This site on a DUF222 domain-containing protein from Mycobacteriaceae posed a problem of mixed chemistry. A binder had to cover a helical surface of tryptophan, alanine and glycine while accommodating the arginines, glutamines and glutamates around it.

Target sequence: MSSDLSIPIPKSTAHQALTCIDALIEEYRRQRPAGGSRTVGDLLEFREAIAQSMRASRDRTARMGAFTLSRISERLTACAQAEVGPAELQAAMWRTAGRLHRWVAEGTAPPPATRPSSSRAPGLR

Starting minibinder, 87 residues: MDSLIKYILMIIKKDLKKFLSEEEADKIVKKVEKYLSKYSNSELILDIYPINNIKFKKSGVKSLKDYIKFLGNFLEIVEEKMKKEEQ

All structures and outcomes were computed, and none was measured in a laboratory.

In the starting model, binder helix 1 laid L4 and Y7 over target G98, while helix 3 set P50 and I54 against target A91 and W94. Binder E43 formed salt bridges with target R99 and R102. Each round mutated the current lead, which was replaced only by a better predicted binder.

## Round 1: K57S

K57S made predicted binding much weaker. The helix 3 lysine had only grazed target Q81 and E83, yet the variant could not be placed reliably. Such marginal contacts did not explain the loss.

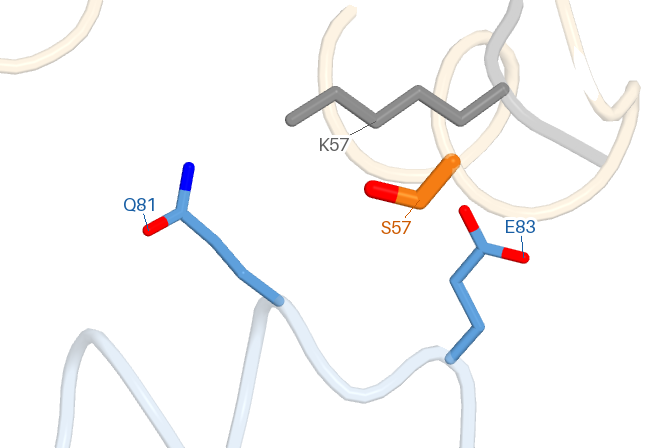
K57S, overlaid on the earlier pose near target Q81 and E83, with the old side chain gray, the new one orange and target residues blue. Here and below, any dashes link polar atoms that lie close in one sampled model; the text counts only contacts that most of the models share.

## Round 2: Y7F and N53R

Together, Y7F and N53R gave a poorer predicted binder. Phenylalanine kept the ring contacts but, lacking a hydroxyl, lost the hydrogen bonds to target T77 and W94. Binder position 53 exchanged contact with W94 for a salt bridge to target E83, which binder K57 also engaged. The new charge pairs apparently did not compensate.

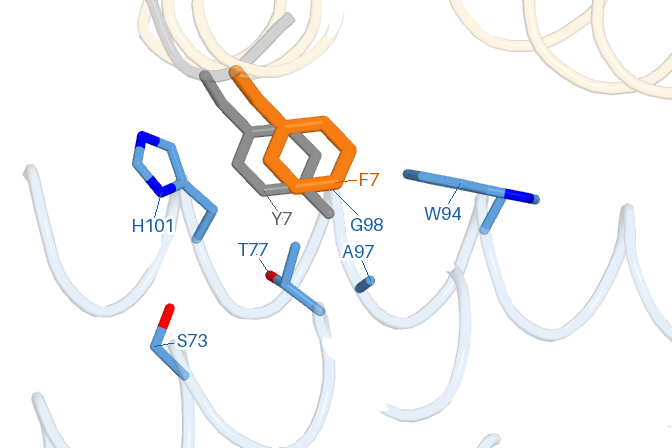
Y7F among target T77, W94, G98 and H101.

## Round 3: I11V and P50V

I11V with P50V was predicted to stabilize the complex, and both were carried forward. The shorter V11 in helix 1 left target T77 but still met W94. V50 retained target A91 and W94 and added R95, which also formed a salt bridge with binder D47. Removing proline may have suited helix 3, although neither mutation was tested alone.

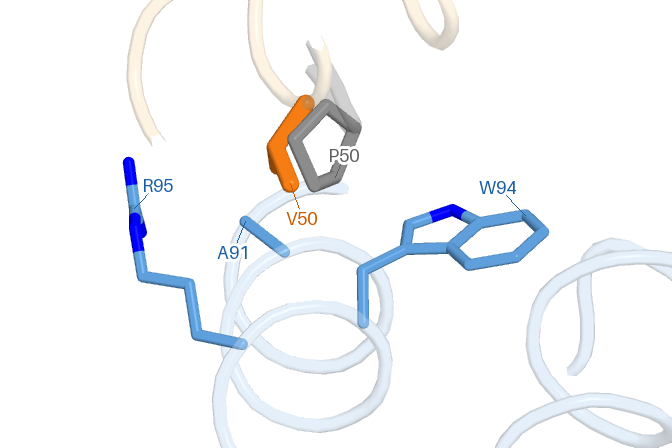
P50V beside target A91, W94 and R95.

## Round 4: Y7N, V11W and N53I

The predicted effect of Y7N, V11W and N53I was strongly negative, and no dependable binding mode emerged. Asparagine probably could not replace the ring lying across target A97, G98 and H101, and tryptophan may have crowded target W94. Binder N53 had been only marginally engaged.

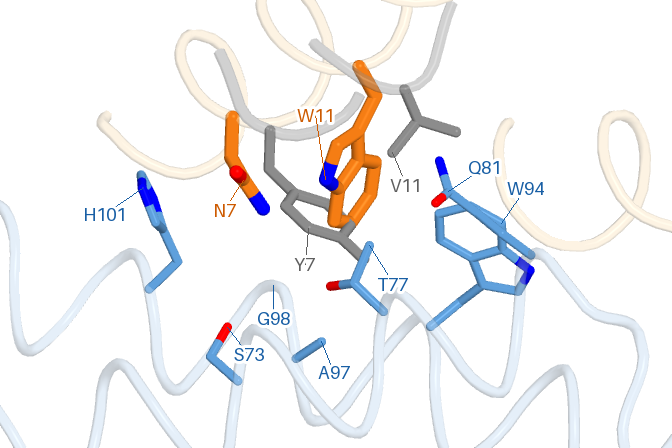
Y7N and V11W near target T77, W94 and H101.

## Round 5: S3P

With S3P, predicted binding was stronger, and the variant became the current lead. Serine had contacted target R102, whereas proline reached A105 as well. Proline is often tolerated at the start of a helix, and here its ring plausibly extended the nonpolar contact.

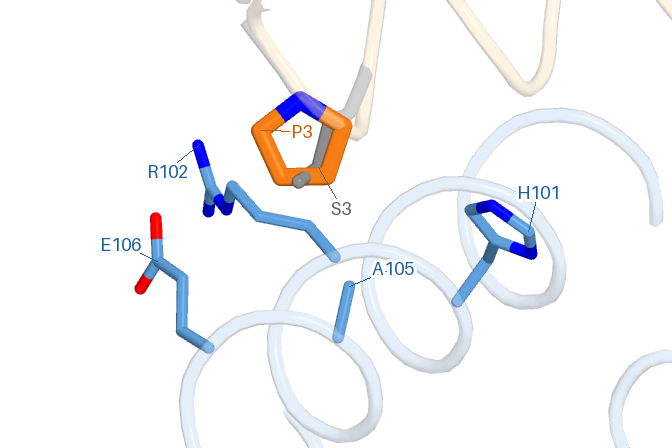
S3P beside target R102 and A105.

## Round 6: K14R, D15Q and S42E

K14R, D15Q and S42E were predicted to destabilize the complex greatly. Binder positions 14 and 15 lost their glancing contact with target Q81, and position 42 remained at the fringe of target R102. The binder shifted, gaining a salt bridge from its D2 to R102, but its Y7 lost the hydrogen bond to target T77 and contact with A97 and G98, a likely cost.

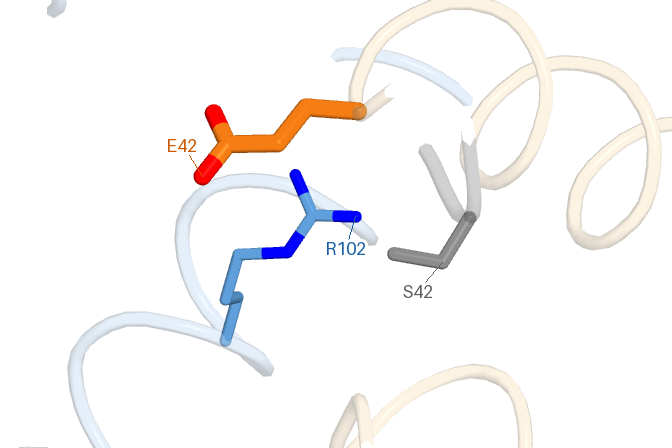
S42E near target R102, with the old binder overlaid on the new pose.

## Round 7: L4Y, I54V and K57S

Combining L4Y, I54V and K57S produced a better predicted binder, which became the current lead. Y4 added target R99 to its contacts with G98 and R102, V54 added target A87, and S57 hydrogen-bonded to target E83 and Q90. Binder D15 gained a hydrogen bond to target Q81, while binder E43 lost its salt bridges. K57S alone had been very unfavorable in round 1, so its effect apparently depended on the surrounding sequence.

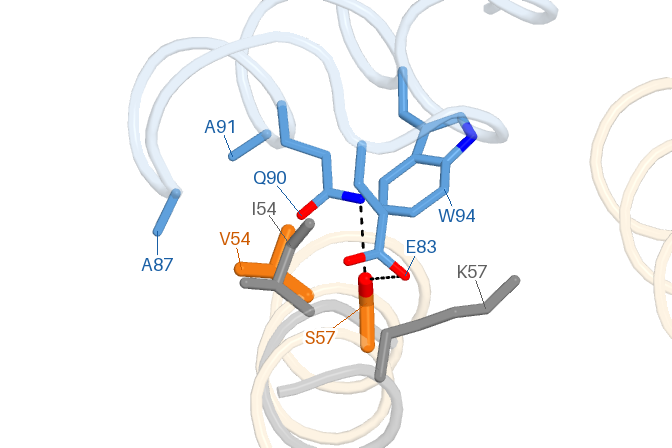
I54V and K57S facing target E83, A87, Q90 and W94.

## Round 8: K6P and N53D

Predicted binding was far weaker with K6P and N53D, and the binder's placement became uncertain. K6 had only brushed target H101, whereas N53 had rested against target W94. Proline could have distorted helix 1, and aspartate could have been unfavorable beside the indole, but this round did not separate them.

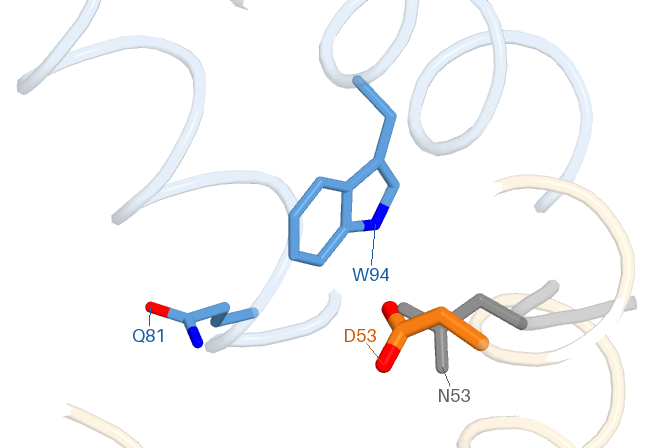
N53D near target Q81 and W94.

## Round 9: E43Q

E43Q had a large negative predicted effect. The helix 3 glutamate had lain just within reach of target R99, and glutamine made no lasting contact. Binder S57 also lost its hydrogen bonds. Even without a salt bridge, the negative charge may have complemented the target's arginines.

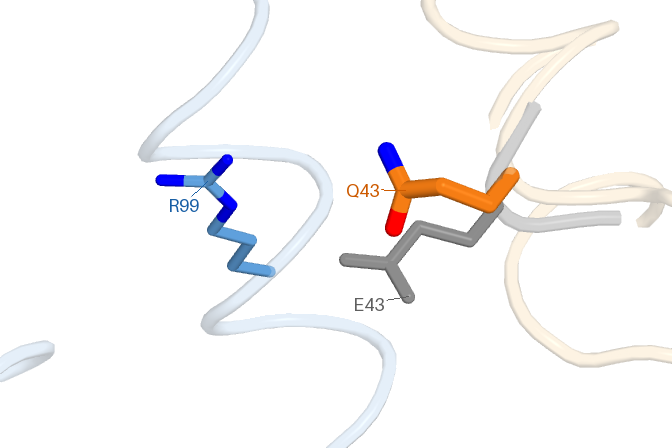
E43Q near target R99.

## Round 10: Y4Q and Y7V

Y4Q with Y7V yielded a much poorer predicted binder that could not be positioned reliably. Both rings had covered target G98, with Y4 extending to R102 and Y7 to T77. Because glycine leaves a hollow on a helix surface, the smaller replacements probably filled it poorly.

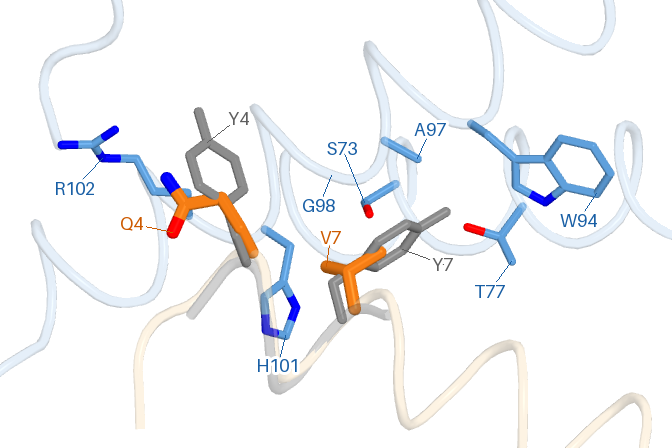
Y4Q and Y7V, overlaid on the earlier pose near target T77, G98 and R102.

## Round 11: P3D, K18L and I51L

P3D, K18L and I51L made predicted binding much weaker. D3 still contacted target R102 and A105 but brought its charge near target E106, suggesting repulsion. Neither leucine engaged the target consistently, and binder S57 lost its hydrogen bond to target Q90. Individual contributions remained unresolved.

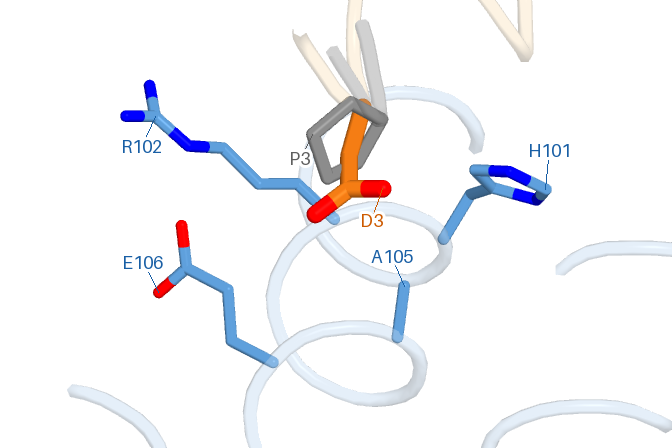
P3D beside target R102, A105 and E106.

## Round 12: N53D

On its own, N53D was predicted to destabilize the complex severely, leaving no credible arrangement of the partners. Aspartate resembles asparagine in size, so its charge beside target W94 was the likely difficulty. The loss in round 8 therefore need not have involved K6P.

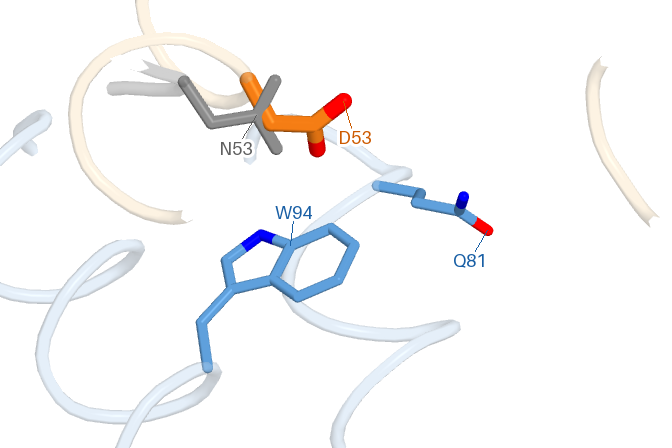
N53D alongside target W94 and Q81.

## Round 13: Y7F and S57K

The predicted effect of Y7F with S57K was negative. F7 gained contact with target W94 but again lost the hydrogen bond to T77. K57 lay against target E83 without serine's hydrogen bonds to E83 and Q90. Either loss of polar contact could have contributed.

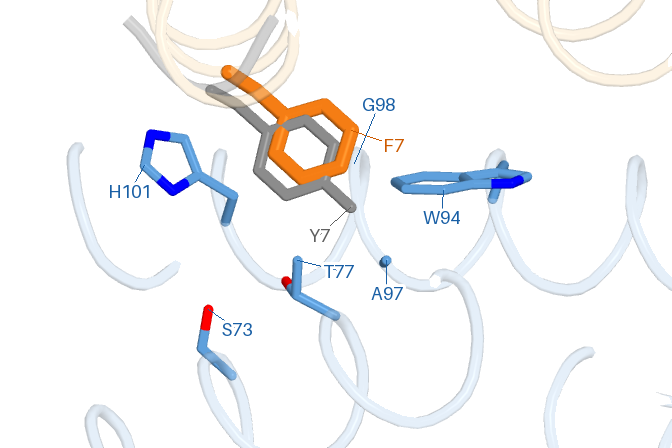
Y7F near target T77, W94 and H101.

## Round 14: S57G

S57G gave a far poorer predicted binder. Without the hydroxyl, the hydrogen bonds to target E83 and Q90 disappeared, and binder V54 lost contact with target W94. Glycine's flexibility may also have loosened helix 3.

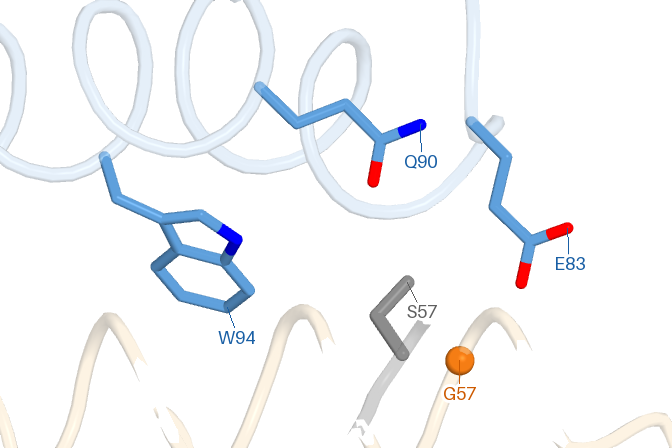
S57G near target E83, Q90 and W94.

## Round 15: Y7W and D15E

Predicted binding was much weaker after Y7W and D15E. Tryptophan kept a hydrogen bond to target T77 and added contact with W94, but E15 only skimmed target Q81. On helix 3, V54 lost target W94 and S57 lost its bond to Q90. The larger side chains may have disturbed the fit, though neither could be singled out.

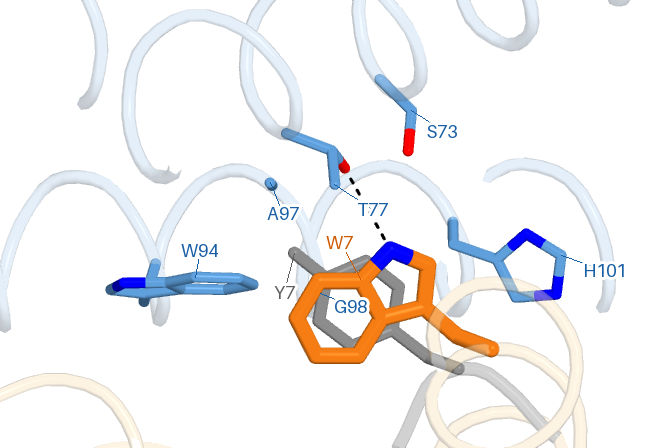
Y7W among target T77, W94, G98 and H101.

## Round 16: K58N

K58N was predicted to destabilize the complex markedly. The helix 3 lysine had leaned on target A87, which asparagine scarcely reached. Neighboring S57 lost its hydrogen bonds to target E83 and Q90, suggesting that the long lysine chain helped seat this segment.

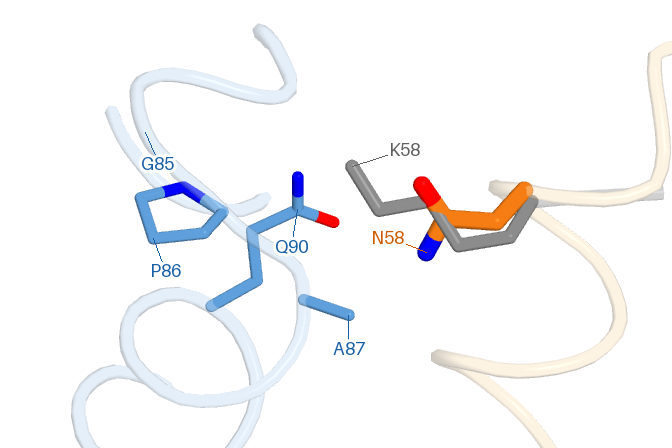
K58N near target P86, A87 and Q90.

## Round 17: D15E

D15E alone had a strongly negative predicted effect. The longer glutamate preserved both the charge and the hydrogen bond to target Q81, so the contacts did not explain the result. It did mean that round 15 was weak evidence against Y7W.

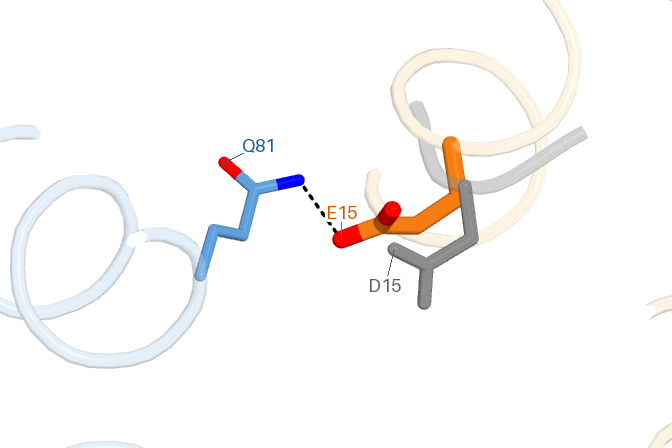
D15E beside target Q81.

## Round 18: P3W and Y4E

P3W and Y4E together made a much poorer predicted binder, with no well-defined position on the target. The original pair had covered target G98, R99, R102 and A105. Tryptophan may have been too bulky, or glutamate unable to replace the ring despite the nearby arginines.

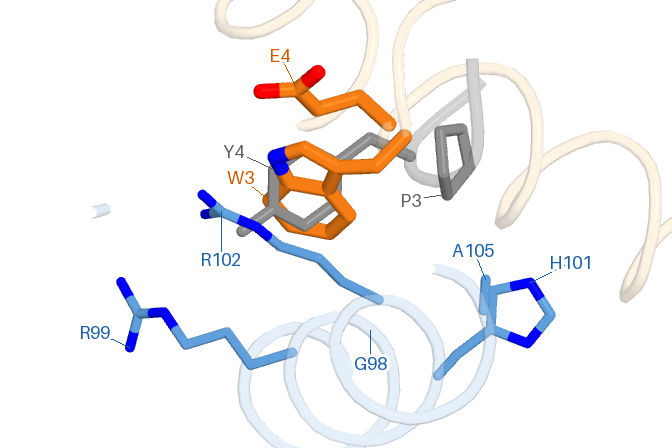
P3W and Y4E near target G98, R99, R102 and A105.

## Round 19: K58S

K58S left predicted binding far weaker. Serine gave up the contact with target A87, and binder S57 again lost its hydrogen bonds. As with asparagine, a short polar side chain seemed unable to hold this segment in place.

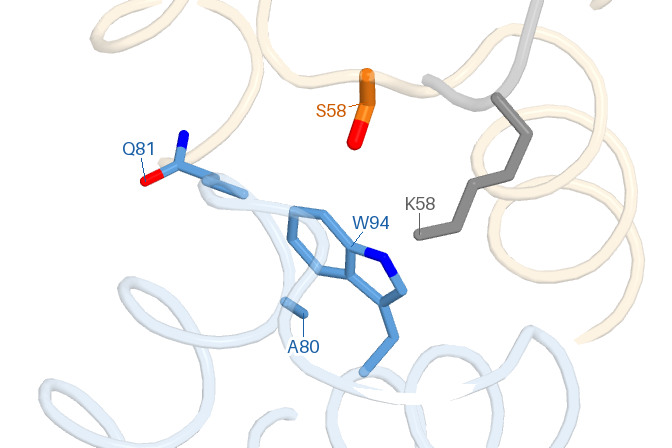
K58S with target A80, Q81 and W94, the old binder overlaid on the new pose.

## The final design and the target's preferences

The best design was the round 7 variant, carrying S3P, L4Y, I11V, P50V, I54V and K57S. Its predicted binding was far stronger than that of the starting design, and its interface was modelled with confidence.

Final sequence: MDPYIKYILMVIKKDLKKFLSEEEADKIVKKVEKYLSKYSNSELILDIYVINNVKFSKSGVKSLKDYIKFLGNFLEIVEEKMKKEEQ

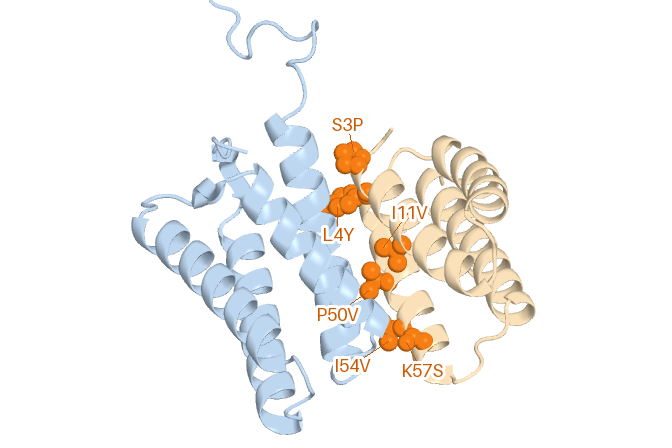
The final complex, with the target pale blue, the binder pale orange and side chains that differ from the start as orange spheres.

On binder helix 1, the predictions favored proline at position 3 against target R102 and A105, and tyrosines at 4 and 7 over target G98, with the Y7 hydroxyl reaching T77. They preferred a short aspartate at 15 facing target Q81.

On helix 3, they favored compact valines at 50 and 54 around target A91 and W94, with neutral asparagine at 53. Acidic residues at 43 and 47 complemented target R99 and R95. Serine at 57 bonded to target E83 and Q90 in the final context, apparently supported by lysine at 58 against A87, while binder loop residue K62 paired with E83.

The predictions argued against removing the helix 1 rings, lengthening D15, neutralizing E43, placing aspartate at 53 or glycine at 57, and shortening K58. Less certainly, they disfavored an acidic residue near target E106.